A nanobody against a heavy metal-associated domain

The starting design was a nanobody (VHH) that lay across a helix and a neighbouring strand of its target, a heavy metal-associated domain-containing protein from Microbacteriaceae. All structures and binding effects described here were computed, not measured.

Target sequence: MTTWTGPVNGLTCNGCVTTVTETLIGLDGVDSVDVDLAPGKTSTVTAHGTRELSDAEVGASLSAVGAFSIAH

Starting nanobody: EVQLLESGGGEVQPGGSLRLSCAASGFTISDYVMSWYRQAPGKQREWVSIIITDGDTRYAESVKGRFTISRDNAKNTLYLQMSSLRAEDTAVYYCARFDRYYSGYRVREEMSYWGQGTLVTVKP

Modelled complex:
């Protein structure tokens, strides 16, 4: 059981949350995704699964589908 | 009552093809994120493919170009078309439904239902 958690920019609407959660659910080894939405701010995103995810993979996946980025 | 019933598994030679079916009841398949997983004996469960609510599909790298996930909304059925099968594809294949939950500003999406599985054996 592995967990990735990170702050994510760009979650400004309900459609954006759906895009992010379904994108991360579609990654190999991800069984669930939680989003603590902070409208207009950095939201906390957590992915649980069986494979260790890197910031690089998560960041690339999110940037491919919209104006989303990991806040550093 | 939500049920998922996998079928279509069997024995096949390397390079062969099979189509797996997942008949869904108790819900409309197009309203949910649906996926296929597999588990080989003595191994961890491995994600295979996913189809999201808008119809976009994604695949594990090990199956890209060989497997195709699809759904037939009229039959309420999810499919996995497998081709160019290899010995390492031998596993029990499961379909799964993801549910989405909202609570205030929190959103959770998780695997909530899965079938009993169908065995695919690729003989050397």
């Amino acid at each position: 059981m592995t967990t990735w958690t990170g702050p994510v920019n760009g979650l400004t609407c309900n459609g954006c949350v759906t895009t992010v959660t379904e994108t991360l659910i579609g990654l190999d080894g991800v069984d669930s995704v939680d989003v603590d939405l902070a409208p207009g701010k950095t939201s906390t995103v957590t992915a649980h699964g069986t494979r260790e995810l890197s910031d690089a993979e998560v960041g690339a996946s999110l940037s491919a589908v919209g104006a989303f980025s990991i806040a550093h | 009552e939500v049920q998922l019933l996998e079928s279509g598994g069997g024995e096949v030679q390397p390079g062969g093809s099979l189509r797996l079916s997942c008949a869904a009841s108790g819900f409309t398949i197009s309203d949910y994120v649906m996926s296929w997983y597999r588990q080989a004996p003595g191994k961890q469960r491995e994600w295979v493919s996913i189809i999201i609510t808008d119809g976009d599909t994604r695949y594990a790298e090990s199956v890209k170009g060989r497997f195709t996930i699809s759904r037939d909304n009229a039959k309420n059925t999810l499919y996995l078309q497998m081709s160019s099968l290899r010995a390492e594809d031998t596993a029990v294949y499961y379909c799964a439904r993801f549910d989405r939950y909202y609570s205030g500003y929190r959103v959770r999406e998780e695997m909530s239902y899965w079938g009993q599985g169908t065995l695919v054996t690729v003989k050397p």

With each chain numbered sequentially, binder Tyr105, Val107, Glu109 and Met111 in CDR3 paired backbone to backbone with target Leu37, Val35, Val33 and Asp31. The target helix bearing Thr18, Thr21, Glu22 and Ile25 faced side chains from all three CDRs. This design served as the initial running best.

The first mutant, Arg100Gly/Arg108Phe, replaced two CDR3 arginines that formed salt bridges with target Glu22 and Asp34, respectively. Predicted affinity fell sharply. The complex could not be modelled reliably, and the loss of either charge pair may have been responsible.

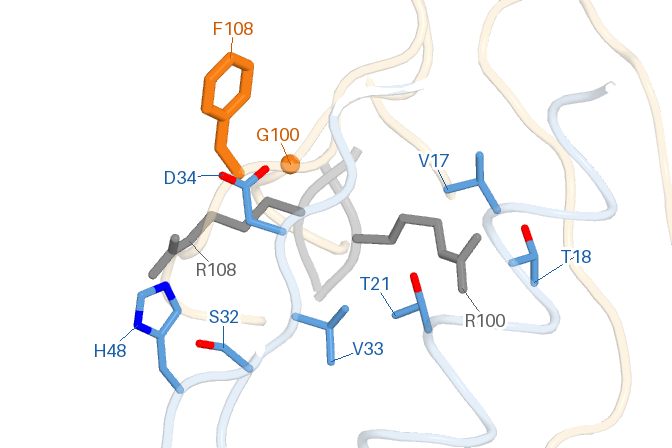
Arg100Gly/Arg108Phe near target Thr18, Thr21 and Asp34, with old side chains in gray, new ones in orange and target residues in blue. Only one of the repeated predictions is pictured each time, with dashes for its possible hydrogen bonds; the discussion ignores those that don't recur across predictions.

Met111Ala shortened the CDR3 residue whose backbone bonded to that of target Asp31. The mutant ranked far lower and had no dependable pose. Alanine can make the same backbone bond, so that contact did not explain the result.

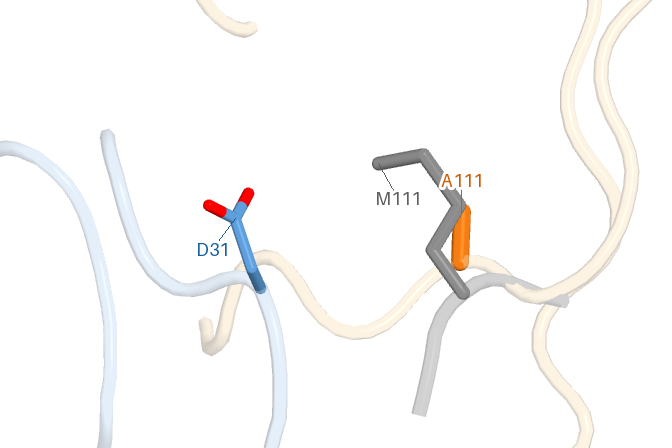
Met111Ala laid onto the earlier design's pose, beside target Asp31.

In Thr53Ile/Glu109Thr, the CDR2 threonine had only grazed target Glu22, while the glutamate had hydrogen-bonded to target Thr21, touched Ile25 and sat near the like charge of Glu22. Predicted affinity was essentially unchanged. Binder Ile53 made no lasting contact, and Thr109 kept the backbone bond while resting against target Thr21 and Ile25. Relief of repulsion may have offset the lost side-chain hydrogen bond.

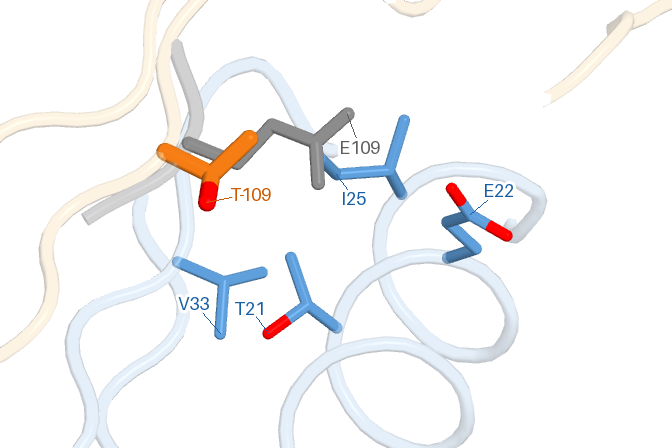
Glu109Thr with target Thr21, Glu22, Ile25 and Val33.

Arg100Asn changed only the arginine that hydrogen-bonded to target Thr18 and paired with Glu22. A large fall in predicted affinity followed, and the binding mode became uncertain. Asparagine, short and neutral, probably could not replace a long cation beside the acidic helix.

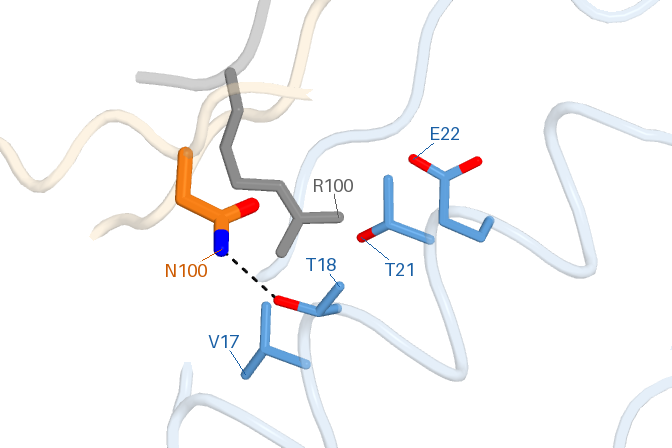
Arg100Asn with target Thr18, Thr21 and Glu22.

Ile52Leu/Arg100Tyr altered the same arginine along with a CDR2 isoleucine that leaned on target Glu22. It ranked far below the running best. No trustworthy pose emerged, although loss of the positive charge was again a plausible cause.

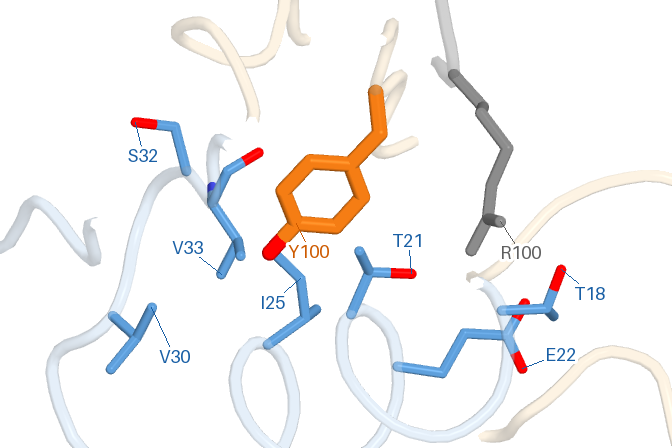
Arg100Tyr laid onto the earlier design's pose, near target Thr18, Thr21 and Glu22.

Val107Leu/Arg108Lys exchanged a valine touching target Val17 and the arginine paired with target Asp34. Predicted affinity fell steeply, conservative though both substitutions were. Without a reliable model, a weaker salt bridge could not be distinguished from a poorly fitting leucine.

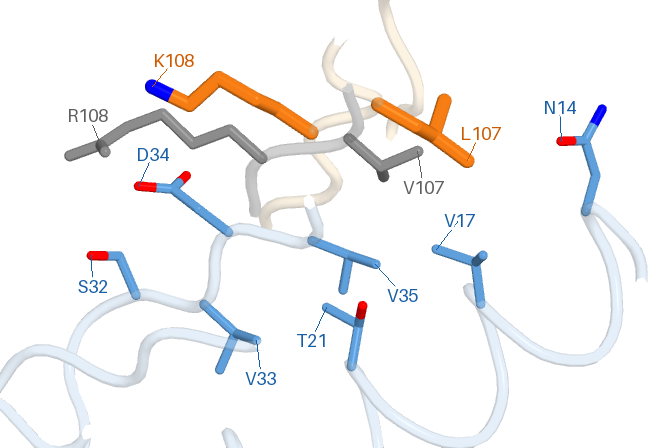
Val107Leu/Arg108Lys with target Val17, Asp34 and Val35.

Ile52His put an imidazole where the isoleucine had met target Glu22. This mutant ranked lower and could not be placed with confidence. The polar ring may have fitted less well than an aliphatic side chain.

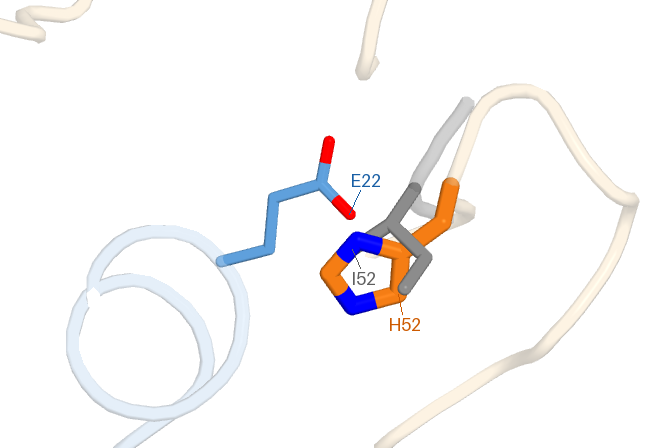
Ile52His beside target Glu22.

Arg58Trp replaced a CDR2 arginine that lay against target Thr23 and hydrogen-bonded to its backbone. The result was a much lower rank, with no well-defined pose. The rigid indole may have been too bulky for a site that accommodated a flexible chain.

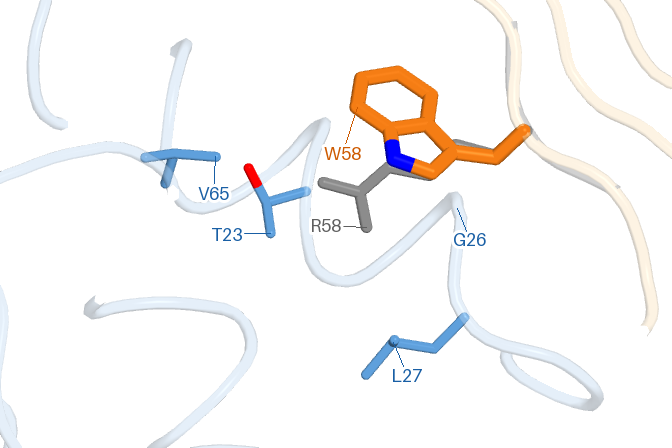
Arg58Trp laid onto the earlier design's pose, near target Thr23, Gly26 and Leu27.

Thr53Ser/Arg108Asn changed the threonine that brushed target Glu22 and the arginine that bridged to target Asp34. Predicted affinity fell by a wide margin, and the geometry was left unresolved. Losing the salt bridge seemed the likelier cause, though neither substitution was tested alone.

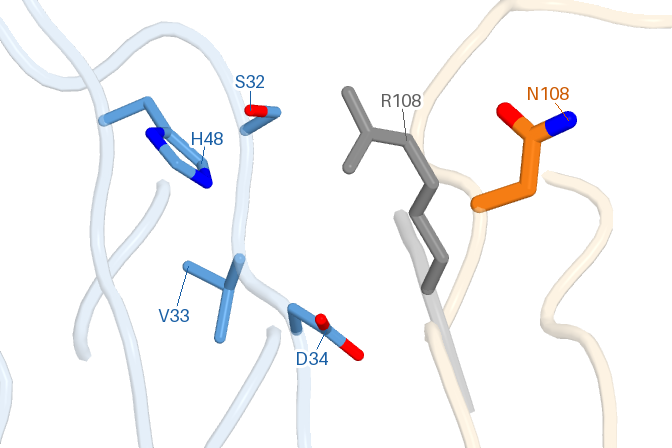
Arg108Asn with target Ser32, Asp34 and His48.

Glu109Leu replaced the glutamate that bonded to target Thr21, close to Glu22 and Ile25. Predicted affinity rose, and this mutant became the running best. The leucine contacted all three residues and kept the backbone bond to target Val33, while binder Thr53 gained a backbone hydrogen bond to target Glu22. Leucine probably both removed charge repulsion and supplied nonpolar surface to cover the helix.

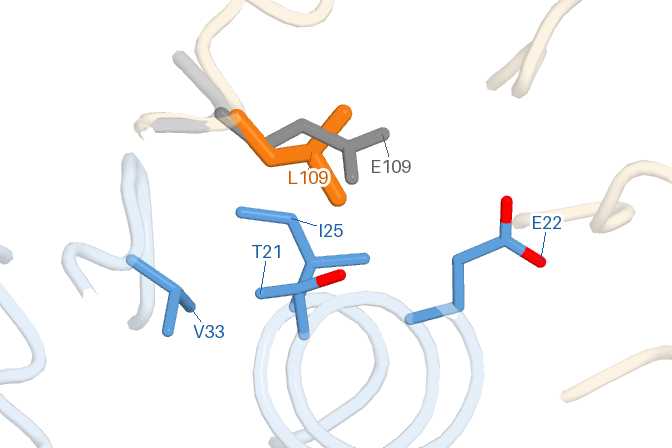
Glu109Leu with target Thr21, Glu22, Ile25 and Val33.

On this background, Ile52Leu/Phe98His changed residues resting on target Glu22 and Ile25, respectively. The rank hardly moved. Binder Leu52 retained its contact, whereas His98 only skimmed target Ile25 and Asp31, suggesting that close packing by the phenyl ring was dispensable here.

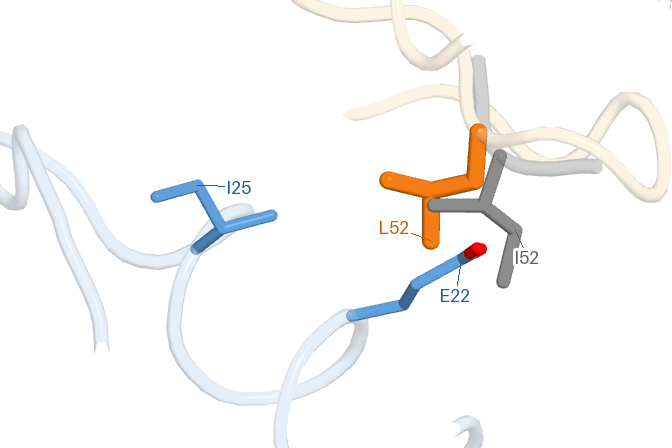
Ile52Leu with target Glu22 and Ile25.

Ile50Leu/Leu109Ser altered a CDR2 isoleucine touching target Ile25 and the leucine covering target Thr21, Glu22 and Ile25. Predicted affinity fell. Binder Leu50 made only glancing contacts, Ser109 bonded to the backbone of target Val33 but packed only against Thr21, and binder Thr53 lost its hydrogen bonding to target Glu22. Thinner coverage of the helix, from either substitution, was the likely cost.

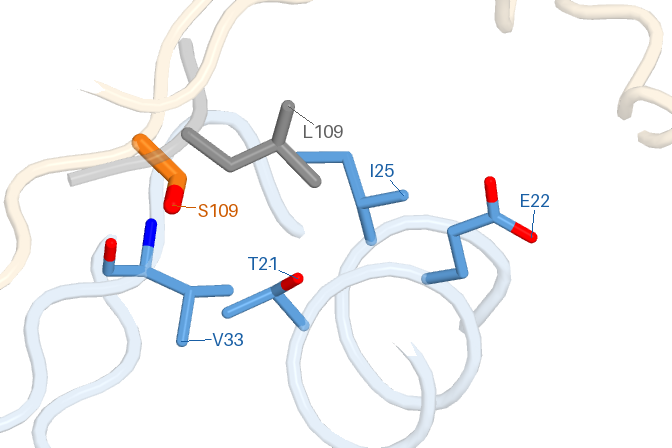
Leu109Ser with target Thr21, Glu22, Ile25 and Val33.

Ile52Lys/Tyr105Met replaced the isoleucine beside target Glu22 and a tyrosine lying on target Leu37 and Pro39. It ranked about level with the running best. Both new residues preserved the old contacts, which may explain the tolerance, and a new salt bridge between binder Arg45 and target Asp31 brought no evident net gain.

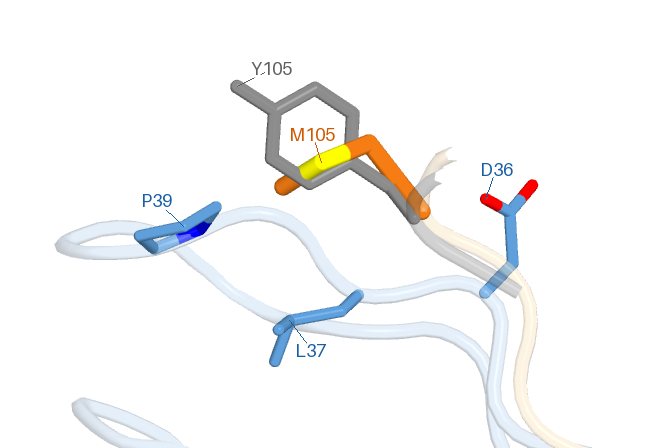
Tyr105Met with target Asp36, Leu37 and Pro39.

In Arg100Lys/Glu110Ile, the arginine had by now been engaging target Thr18, Thr21 and Glu22, and the glutamate had touched target Ser32. Predicted affinity held roughly steady. Binder Ile110 kept its contact, and Lys100 hydrogen-bonded to target Thr18 without the bridge to Glu22. Elsewhere, binder Arg106 gained a salt bridge to target Asp36. A long cation at position 100 may have mattered more than one particular ion pair.

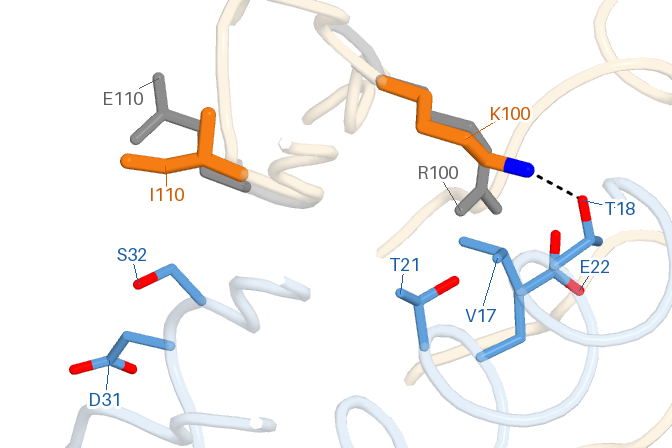
Arg100Lys/Glu110Ile with target Thr18, Glu22 and Ser32.

Ile52Leu/Arg106Met changed side chains lying against target Glu22 and Asp36, respectively. The mutant ranked higher, and both substitutions were carried forward. Each new residue touched the same partner as before, so the contacts neither explained the gain nor assigned it to one substitution.

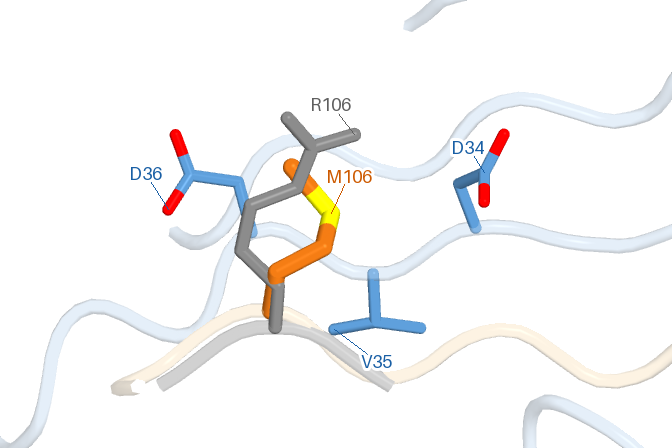
Arg106Met with target Asp34, Val35 and Asp36.

Arg58Lys/Tyr105Gln exchanged an arginine that now rested on target Gly26 and the tyrosine over target Leu37 and Pro39. There was no appreciable change in predicted affinity. The lysine kept its contact, and the glutamine lost target Pro39 but retained packing and backbone pairing with Leu37, apparently the more useful partner.

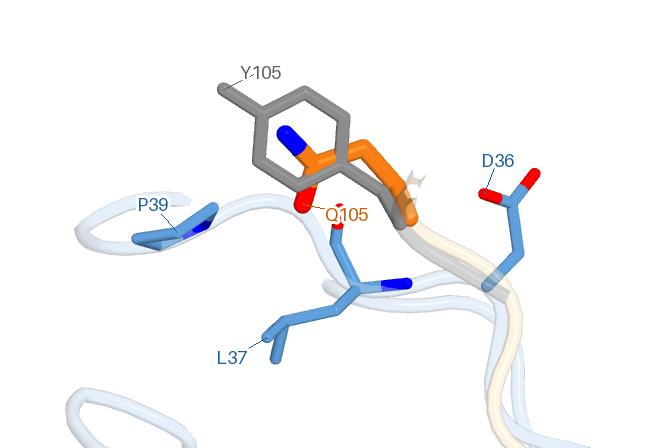
Tyr105Gln with target Asp36, Leu37 and Pro39.

Leu52Lys placed a positive charge where the leucine met target Glu22. It ranked lower. The lysine touched the glutamate without forming a salt bridge, so it may have lost solvation for little return. Its earlier tolerance alongside Tyr105Met suggested that this cost depended on context.

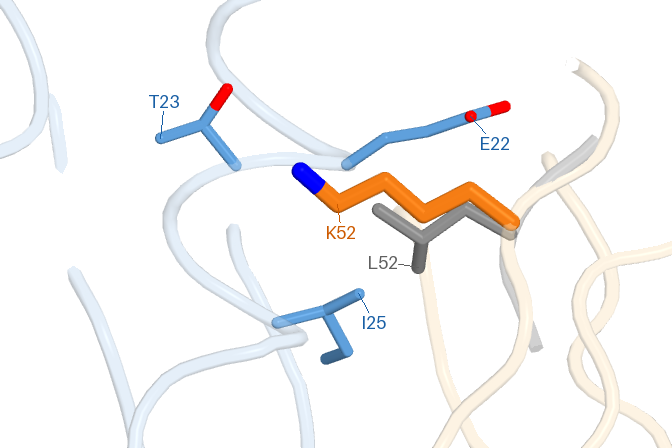
Leu52Lys with target Glu22, Thr23 and Ile25.

Val107Phe/Met111Ala changed the valine on target Val17 and the methionine, which by then scarcely reached target Asp31. Predicted affinity rose, and both substitutions were kept. Binder Phe107 maintained the backbone bond to target Val35 and spread across Asn14, Val17 and Leu37, while the alanine remained marginal. Binder Tyr37 gained a hydrogen bond to target Asp31, and binder Leu52 lost touch with target Glu22. The broader aromatic contact plausibly helped, but its effect was not isolated, and the alanine, so costly earlier, may have been tolerated because that end of CDR3 had already loosened.

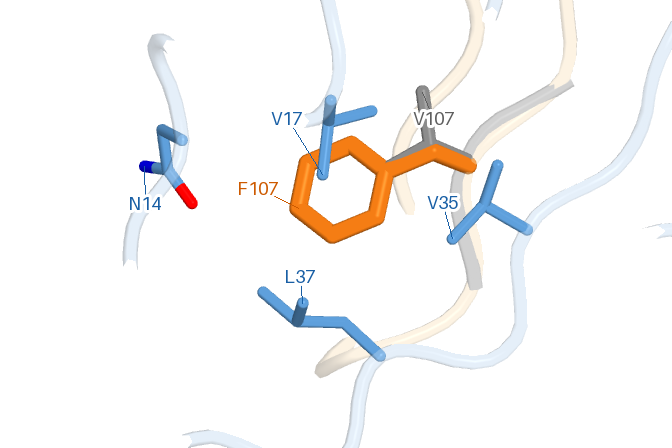
Val107Phe with target Asn14, Val17, Val35 and Leu37.

This mutant was the best overall. Carrying Ile52Leu/Arg106Met/Val107Phe/Glu109Leu/Met111Ala, it ranked far higher than the starting design and had a confidently predicted interface.

Final nanobody: EVQLLESGGGEVQPGGSLRLSCAASGFTISDYVMSWYRQAPGKQREWVSIILTDGDTRYAESVKGRFTISRDNAKNTLYLQMSSLRAEDTAVYYCARFDRYYSGYMFRLEASYWGQGTLVTVKP

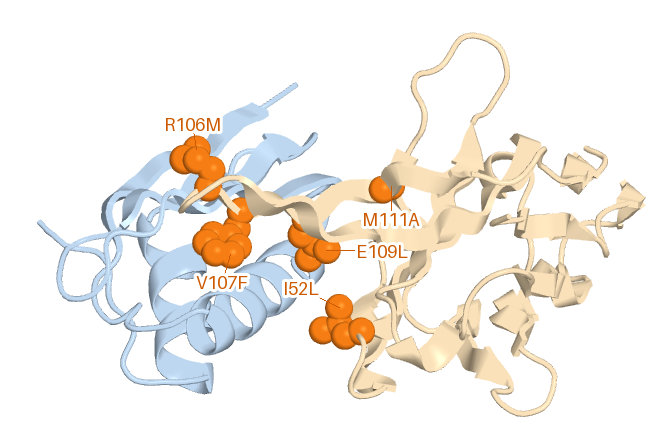
The final complex, with the target in pale blue, the binder in pale orange and side chains that differ from the start as orange spheres.

Against this target, the predictions favored a CDR3 that paired its backbone with the exposed strand through binder positions 105, 107 and 109 while covering the helix with nonpolar side chains. Leucine at 109, in place of an acid, had the clearest support. Phenylalanine at 107, methionine at 106 and leucine at 52 were favored only as parts of double substitutions. The predictions also favored a long cation at 100, near target Thr18 and Glu22, and arginine at 108, opposite target Asp34, although that arginine was never changed alone. Binder positions 98, 105 and 110 appeared more permissive. The models argued against neutral residues at 100, histidine or lysine at 52, tryptophan at 58, and shortening residue 111 while its backbone still paired with the target strand.